Target, a GntR C-terminal domain-containing protein from Nocardia: MSWADFHARTDILHTVLDRAAGGDIARNPADPKLFENLPELNRLFGGPDGVLLALRHRWDNHLTVKLDHALAQGKSARQVYAELAAEQPALRAILDSYDTEHLIHRPQVRALAG

Starting antibody Fv: VH: QVQLQESGPGLVKPSETLSLTCTVSGEGLFLQPWHWVRQAPGKGLEWLGVIDFFENTFYNTPFTSRLTISVDTSKNQFSLKLSSVTAADTAVYYCARSGRDYGLHWGQGTLVTVSS VL: EIVLTQSPDFQSVTPKEKVTITCRASQSVGTSLHWYQQKPDQSPKLLIKHASTLASGIPSRFSGSGSGTDFTLTINSLEAEDAATYYCQQDMFSPETFGQGTKLEIK

Binder residues carry H: (heavy chain) or L: (light chain), target residues have no prefix, and numbering is sequential along each chain. The mostly helical site has two parts: an N-terminal stretch presenting W3, F6, H7 and D11, and a segment bearing R58, N61 and H62. All structures and binding effects here are computed predictions, not measurements.

Each variant is made from and compared with the working design, the best so far.

## Variant 1

Q: H:P33, in CDR-H1, rests against F6. What's the likely effect of H:P33H?

A: Likely a gain in binding. Histidine keeps F6, reaches H7 and hydrogen-bonds to T10, which proline's side chain cannot do. This apparently outweighs losing the H:F54 contact with R9 and the H:Y102 hydrogen bond to H7. The replacement joins the working design.

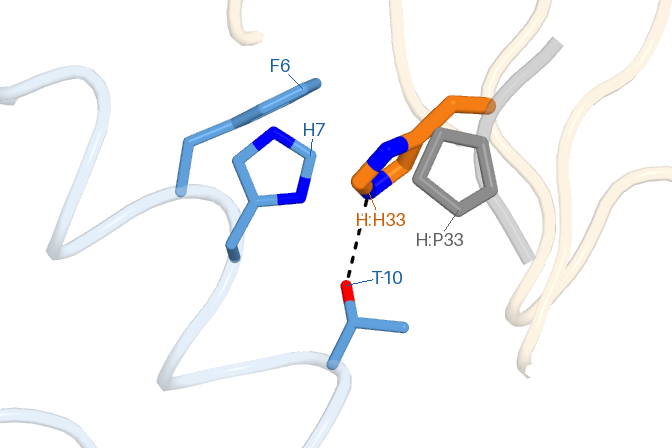
H:P33H beside F6, H7 and T10, with the old side chain gray, the new one orange and target residues blue. In every panel, a dashed line is a polar contact in that particular model; the description keeps to bonds found in a majority of the models.

## Variant 2

Q: H:G28 has no stable partner, while H:H33 touches F6, H7 and T10. Is H:G28S with H:H33E affinity-enhancing, affinity-reducing or affinity-neutral?

A: Affinity-reducing, by prediction, so neither is kept. Serine grazes H62 and Q88. Glutamate hydrogen-bonds to H7 and T10 but no longer packs against H7. A charge beside nonpolar F6 may be costly, though either replacement could be responsible.

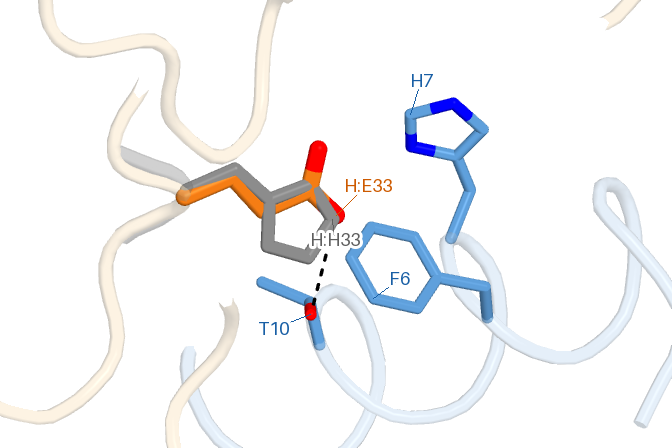
H:H33E near F6, H7 and T10, with the old binder overlaid on the new pose.

## Variant 3

Q: L:S94, in CDR-L3, lies against W3. In which direction does L:S94V push binding?

A: Nowhere; predicted binding stays about the same, and serine remains. Valine also touches W3, suggesting that extra hydrophobicity adds little here.

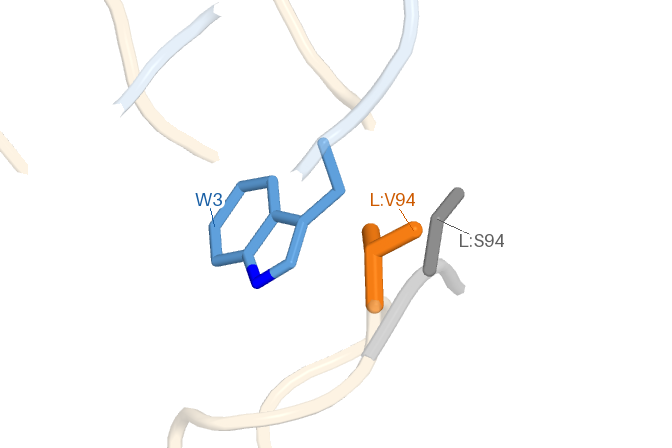
L:S94V next to W3.

## Variant 4

Q: H:D52, in CDR-H2, contacts F6. Which word fits binding with H:D52T: stronger or weaker?

A: Weaker, as modelled, so aspartate stays. Threonine still meets F6, but H:V50 and H:N56 lose that ring, and H:H33 loses H7. Although H:F53 gains L13, H:E27 approaches the like-charged E87. Threonine's shorter reach may shift how the loops sit.

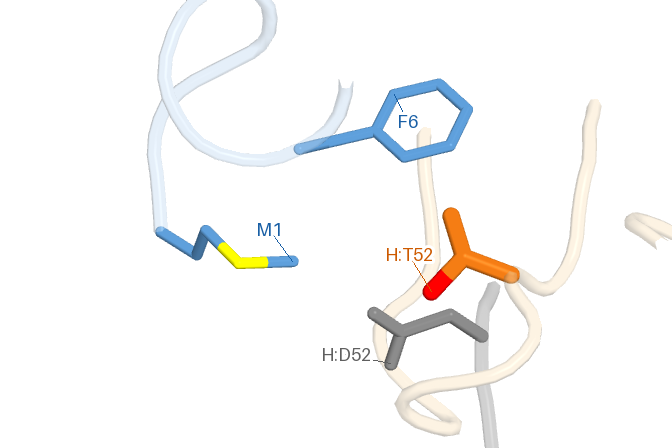
H:D52T with M1 and F6.

## Variant 5

Q: H:D52 still leans on F6. For binding, is H:D52S an improvement or a regression over the working design?

A: A large predicted regression, and it is discarded. No reliable bound arrangement emerges, so the new contacts are unknown. Serine may be too small to fill the space beside F6.

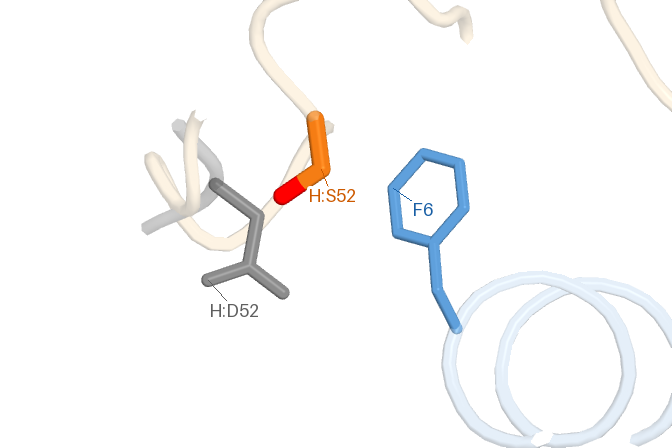
H:D52S beside F6.

## Variant 6

Q: H:D52I replaces the same aspartate against F6. True or false: this variant binds less tightly than the working design?

A: False; it is predicted to bind more tightly and is carried forward. Isoleucine holds F6, H:F53 gains F6 and R9, and H:F30 gains H57. Meanwhile H:H33 and H:V50 release F6, and H:N56 releases M1. Nonpolar and longer than serine or threonine, isoleucine probably covers the ring without burying a charge.

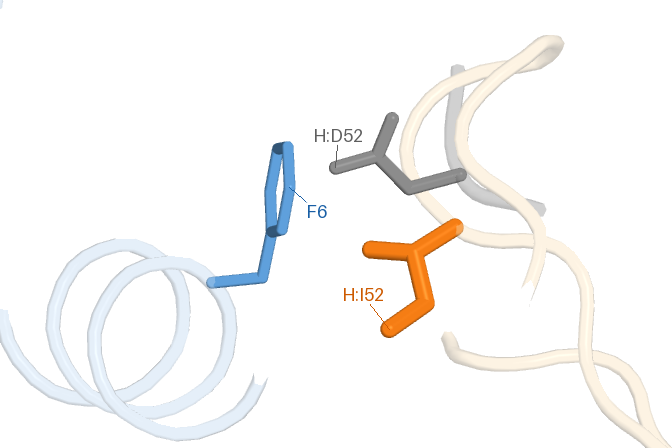
H:D52I beside F6.

## Variant 7

Q: In CDR-H1, H:G26 brushes H62 and H:G28 makes a backbone hydrogen bond with R58. What's the likely effect of H:G26I plus H:G28M?

A: Likely a large loss in binding, so both glycines stay. The complex cannot be modelled with confidence. Bulky side chains may crowd the loop or restrict its backbone, but their individual effects cannot be separated.

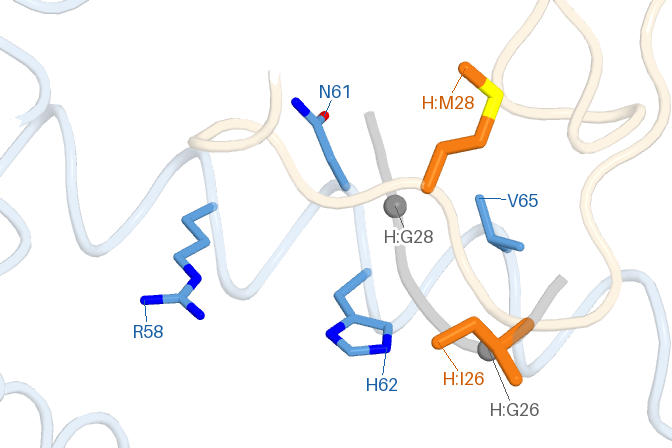
H:G26I and H:G28M near R58, N61, H62 and V65.

## Variant 8

Q: H:Y102, in CDR-H3, lies against H7 and hydrogen-bonds to D11 and the H7 backbone. Categorise H:Y102M: affinity-enhancing, affinity-reducing or affinity-neutral.

A: Strongly affinity-reducing in the prediction, so tyrosine is retained. The variant's placement is uncertain. Methionine lacks both the ring and the hydroxyl, which probably let tyrosine pack and hydrogen-bond together on this polar patch.

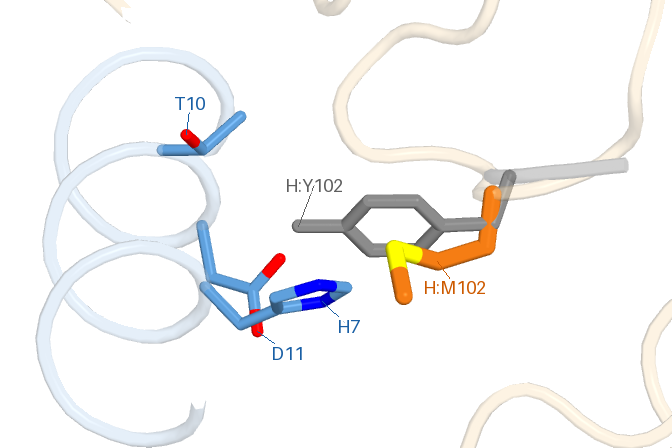
H:Y102M overlaid on the earlier pose, with H7, T10 and D11.

## Variant 9

Q: H:F30 nestles among A54, H57, R58 and N61, with a backbone hydrogen bond to N61, while H:N56 touches F6. In which direction do H:F30I and H:N56R together push binding?

A: Sharply downward, by prediction, and both are dropped. No dependable pose results. Isoleucine may underfill the phenylalanine's space, arginine may be awkward beside F6, or both.

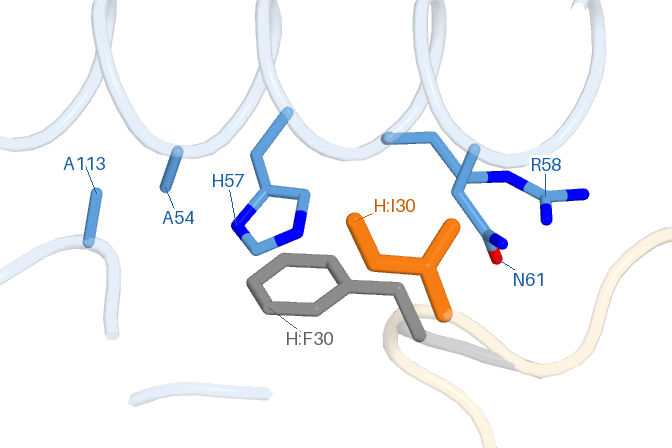
H:F30I overlaid on the earlier pose, with A54, H57, R58 and N61.

## Variant 10

Q: H:E55, in CDR-H2, skims G114. H:R100, in CDR-H3, contacts H14 and forms a salt bridge with D18. With H:E55G and H:R100L, is binding stronger or weaker?

A: Stronger, as computed, and both enter the working design. Glycine has no lasting contact, while leucine settles against T10, L13 and H14. CDR-H1 gains contacts with A54, R58 and H62 but loses H7 and H14, and H:F53 leaves F6. Nonpolar packing along the helix may be worth more than the salt bridge, though glycine's flexibility could also contribute.

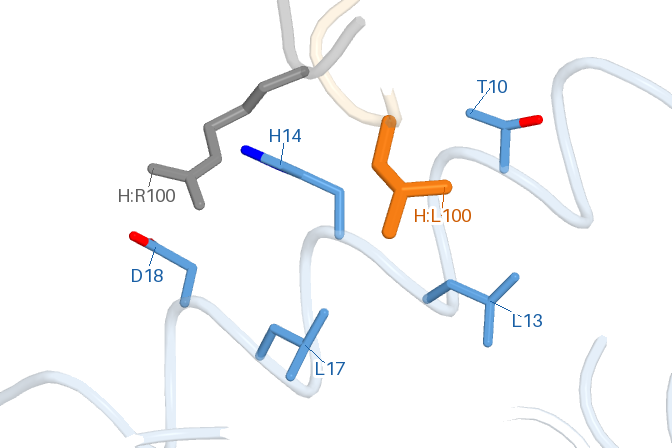
H:R100L with T10, L13, H14, L17 and D18.

## Variant 11

Q: H:G28 has a backbone hydrogen bond with R58. For binding, is H:G28F an improvement or a regression?

A: A large predicted regression, so glycine stays. Phenylalanine touches H62 and V65, and the backbone bond moves to H62. However, the H:E27 salt bridge with R58 disappears, as do the backbone bonds from H:G26 to H62 and H:L29 to N61. Accommodating the ring seems to pull the loop out of register.

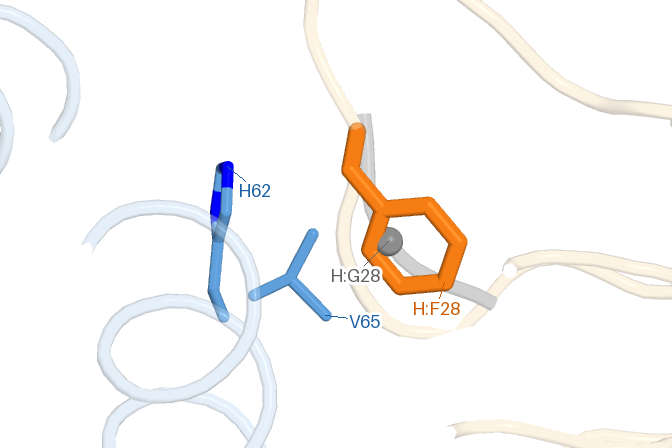
H:G28F near H62 and V65, with the old binder overlaid on the new pose.

## Variant 12

Q: H:I52 sits against M1 and F6. True or false: the H:I52Y variant binds less tightly than the working design?

A: True; it is expected to bind far less tightly and is set aside. No trustworthy complex emerges. Tyrosine is probably too large for a space that suits isoleucine.

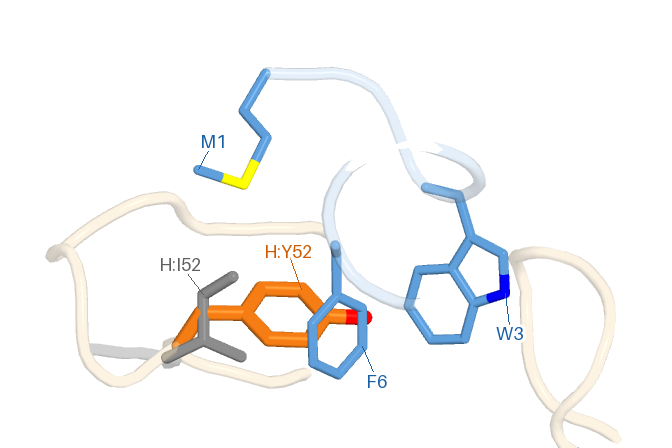
H:I52Y overlaid on the earlier pose, with M1, W3 and F6.

## Variant 13

Q: H:F54, in CDR-H2, touches the target's terminal G114. What's the likely effect of H:F54E?

A: Likely no real change, so phenylalanine remains. Glutamate trades that contact for a salt bridge with R9, which may only repay the lost packing and the cost of shedding water.

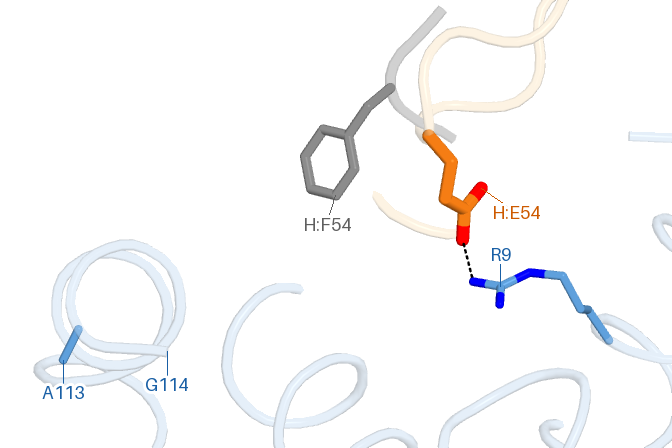
H:F54E with R9, A113 and G114.

## Variant 14

Q: H:F30 contacts A54, H57, R58 and N61, and L:E96, in CDR-L3, flanks W3. Categorise H:F30L with L:E96D: affinity-enhancing, affinity-reducing or affinity-neutral.

A: Strongly affinity-reducing, as modelled, and neither is adopted. The bound geometry is unresolved. Both replacements look conservative, yet leucine lacks the broad aromatic face and aspartate may fall short of W3.

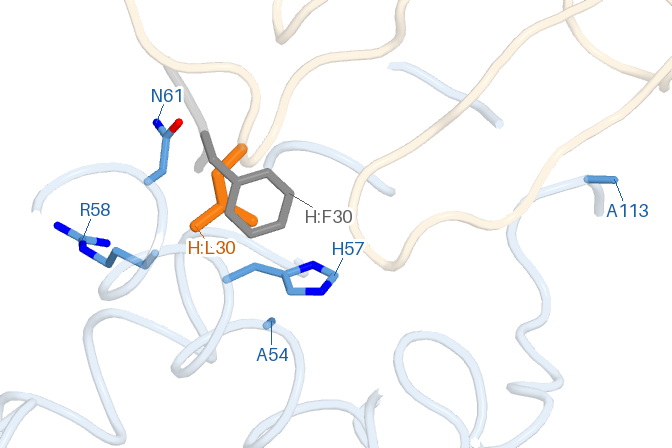
H:F30L among A54, H57, R58, N61 and A113.

## Variant 15

Q: H:F30 has those same partners, and H:N56 now rests on M1. In which direction do H:F30L and H:N56I push binding?

A: Steeply downward in the prediction, leaving the working design unchanged. Again the binder cannot be placed reliably. Every variant lacking H:F30 fares badly, which suggests that its ring matters, but each also carries another replacement.

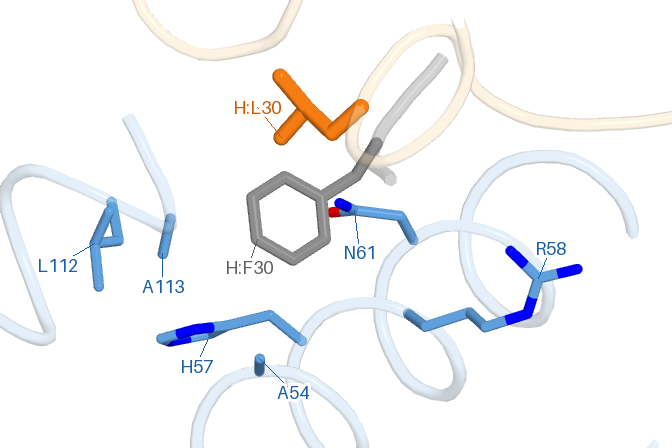
H:F30L with A54, H57, R58, N61, L112 and A113.

## What the predictions favor

The best design is variant 10, carrying H:P33H, H:D52I, H:E55G and H:R100L. It is predicted to bind far better than the start, with a confidently modelled interface.

Its sequence: VH: QVQLQESGPGLVKPSETLSLTCTVSGEGLFLQHWHWVRQAPGKGLEWLGVIIFFGNTFYNTPFTSRLTISVDTSKNQFSLKLSSVTAADTAVYYCARSGLDYGLHWGQGTLVTVSS VL: EIVLTQSPDFQSVTPKEKVTITCRASQSVGTSLHWYQQKPDQSPKLLIKHASTLASGIPSRFSGSGSGTDFTLTINSLEAEDAATYYCQQDMFSPETFGQGTKLEIK

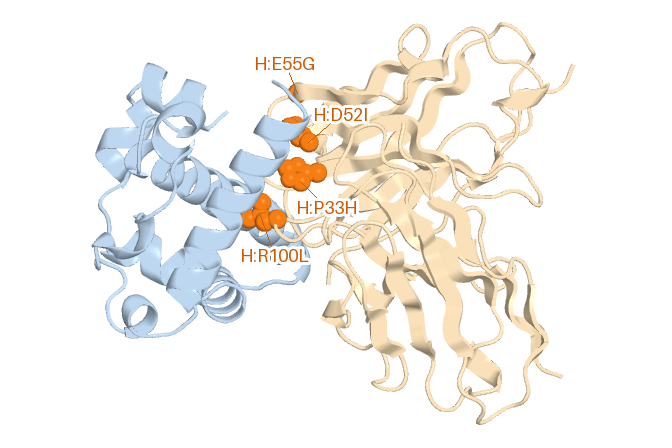
The final complex, with the target pale blue, the binder pale orange and side chains that differ from the start as orange spheres.

Around W3 and F6, the predictions favor close, largely nonpolar packing. H:W47, H:V50, H:F58 and CDR-L3 surround W3. Beside F6, they prefer histidine to proline at H:33, and a medium-sized aliphatic side chain at H:52. Further along the helix, they favor tyrosine at H:102 for hydrogen bonds to H7 and D11, and leucine at H:100 against T10, L13 and H14, tested only alongside glycine at H:55.

Around R58, N61 and H62, they favor a close-fitting CDR-H1 backbone, with glycine at H:28 and probably an aromatic ring at H:30. Valine at L:94 and glutamate at H:54 are tolerated without clear benefit. The changes to avoid are bulk at H:28, short polar or oversized side chains at H:52, and loss of the tyrosine at H:102.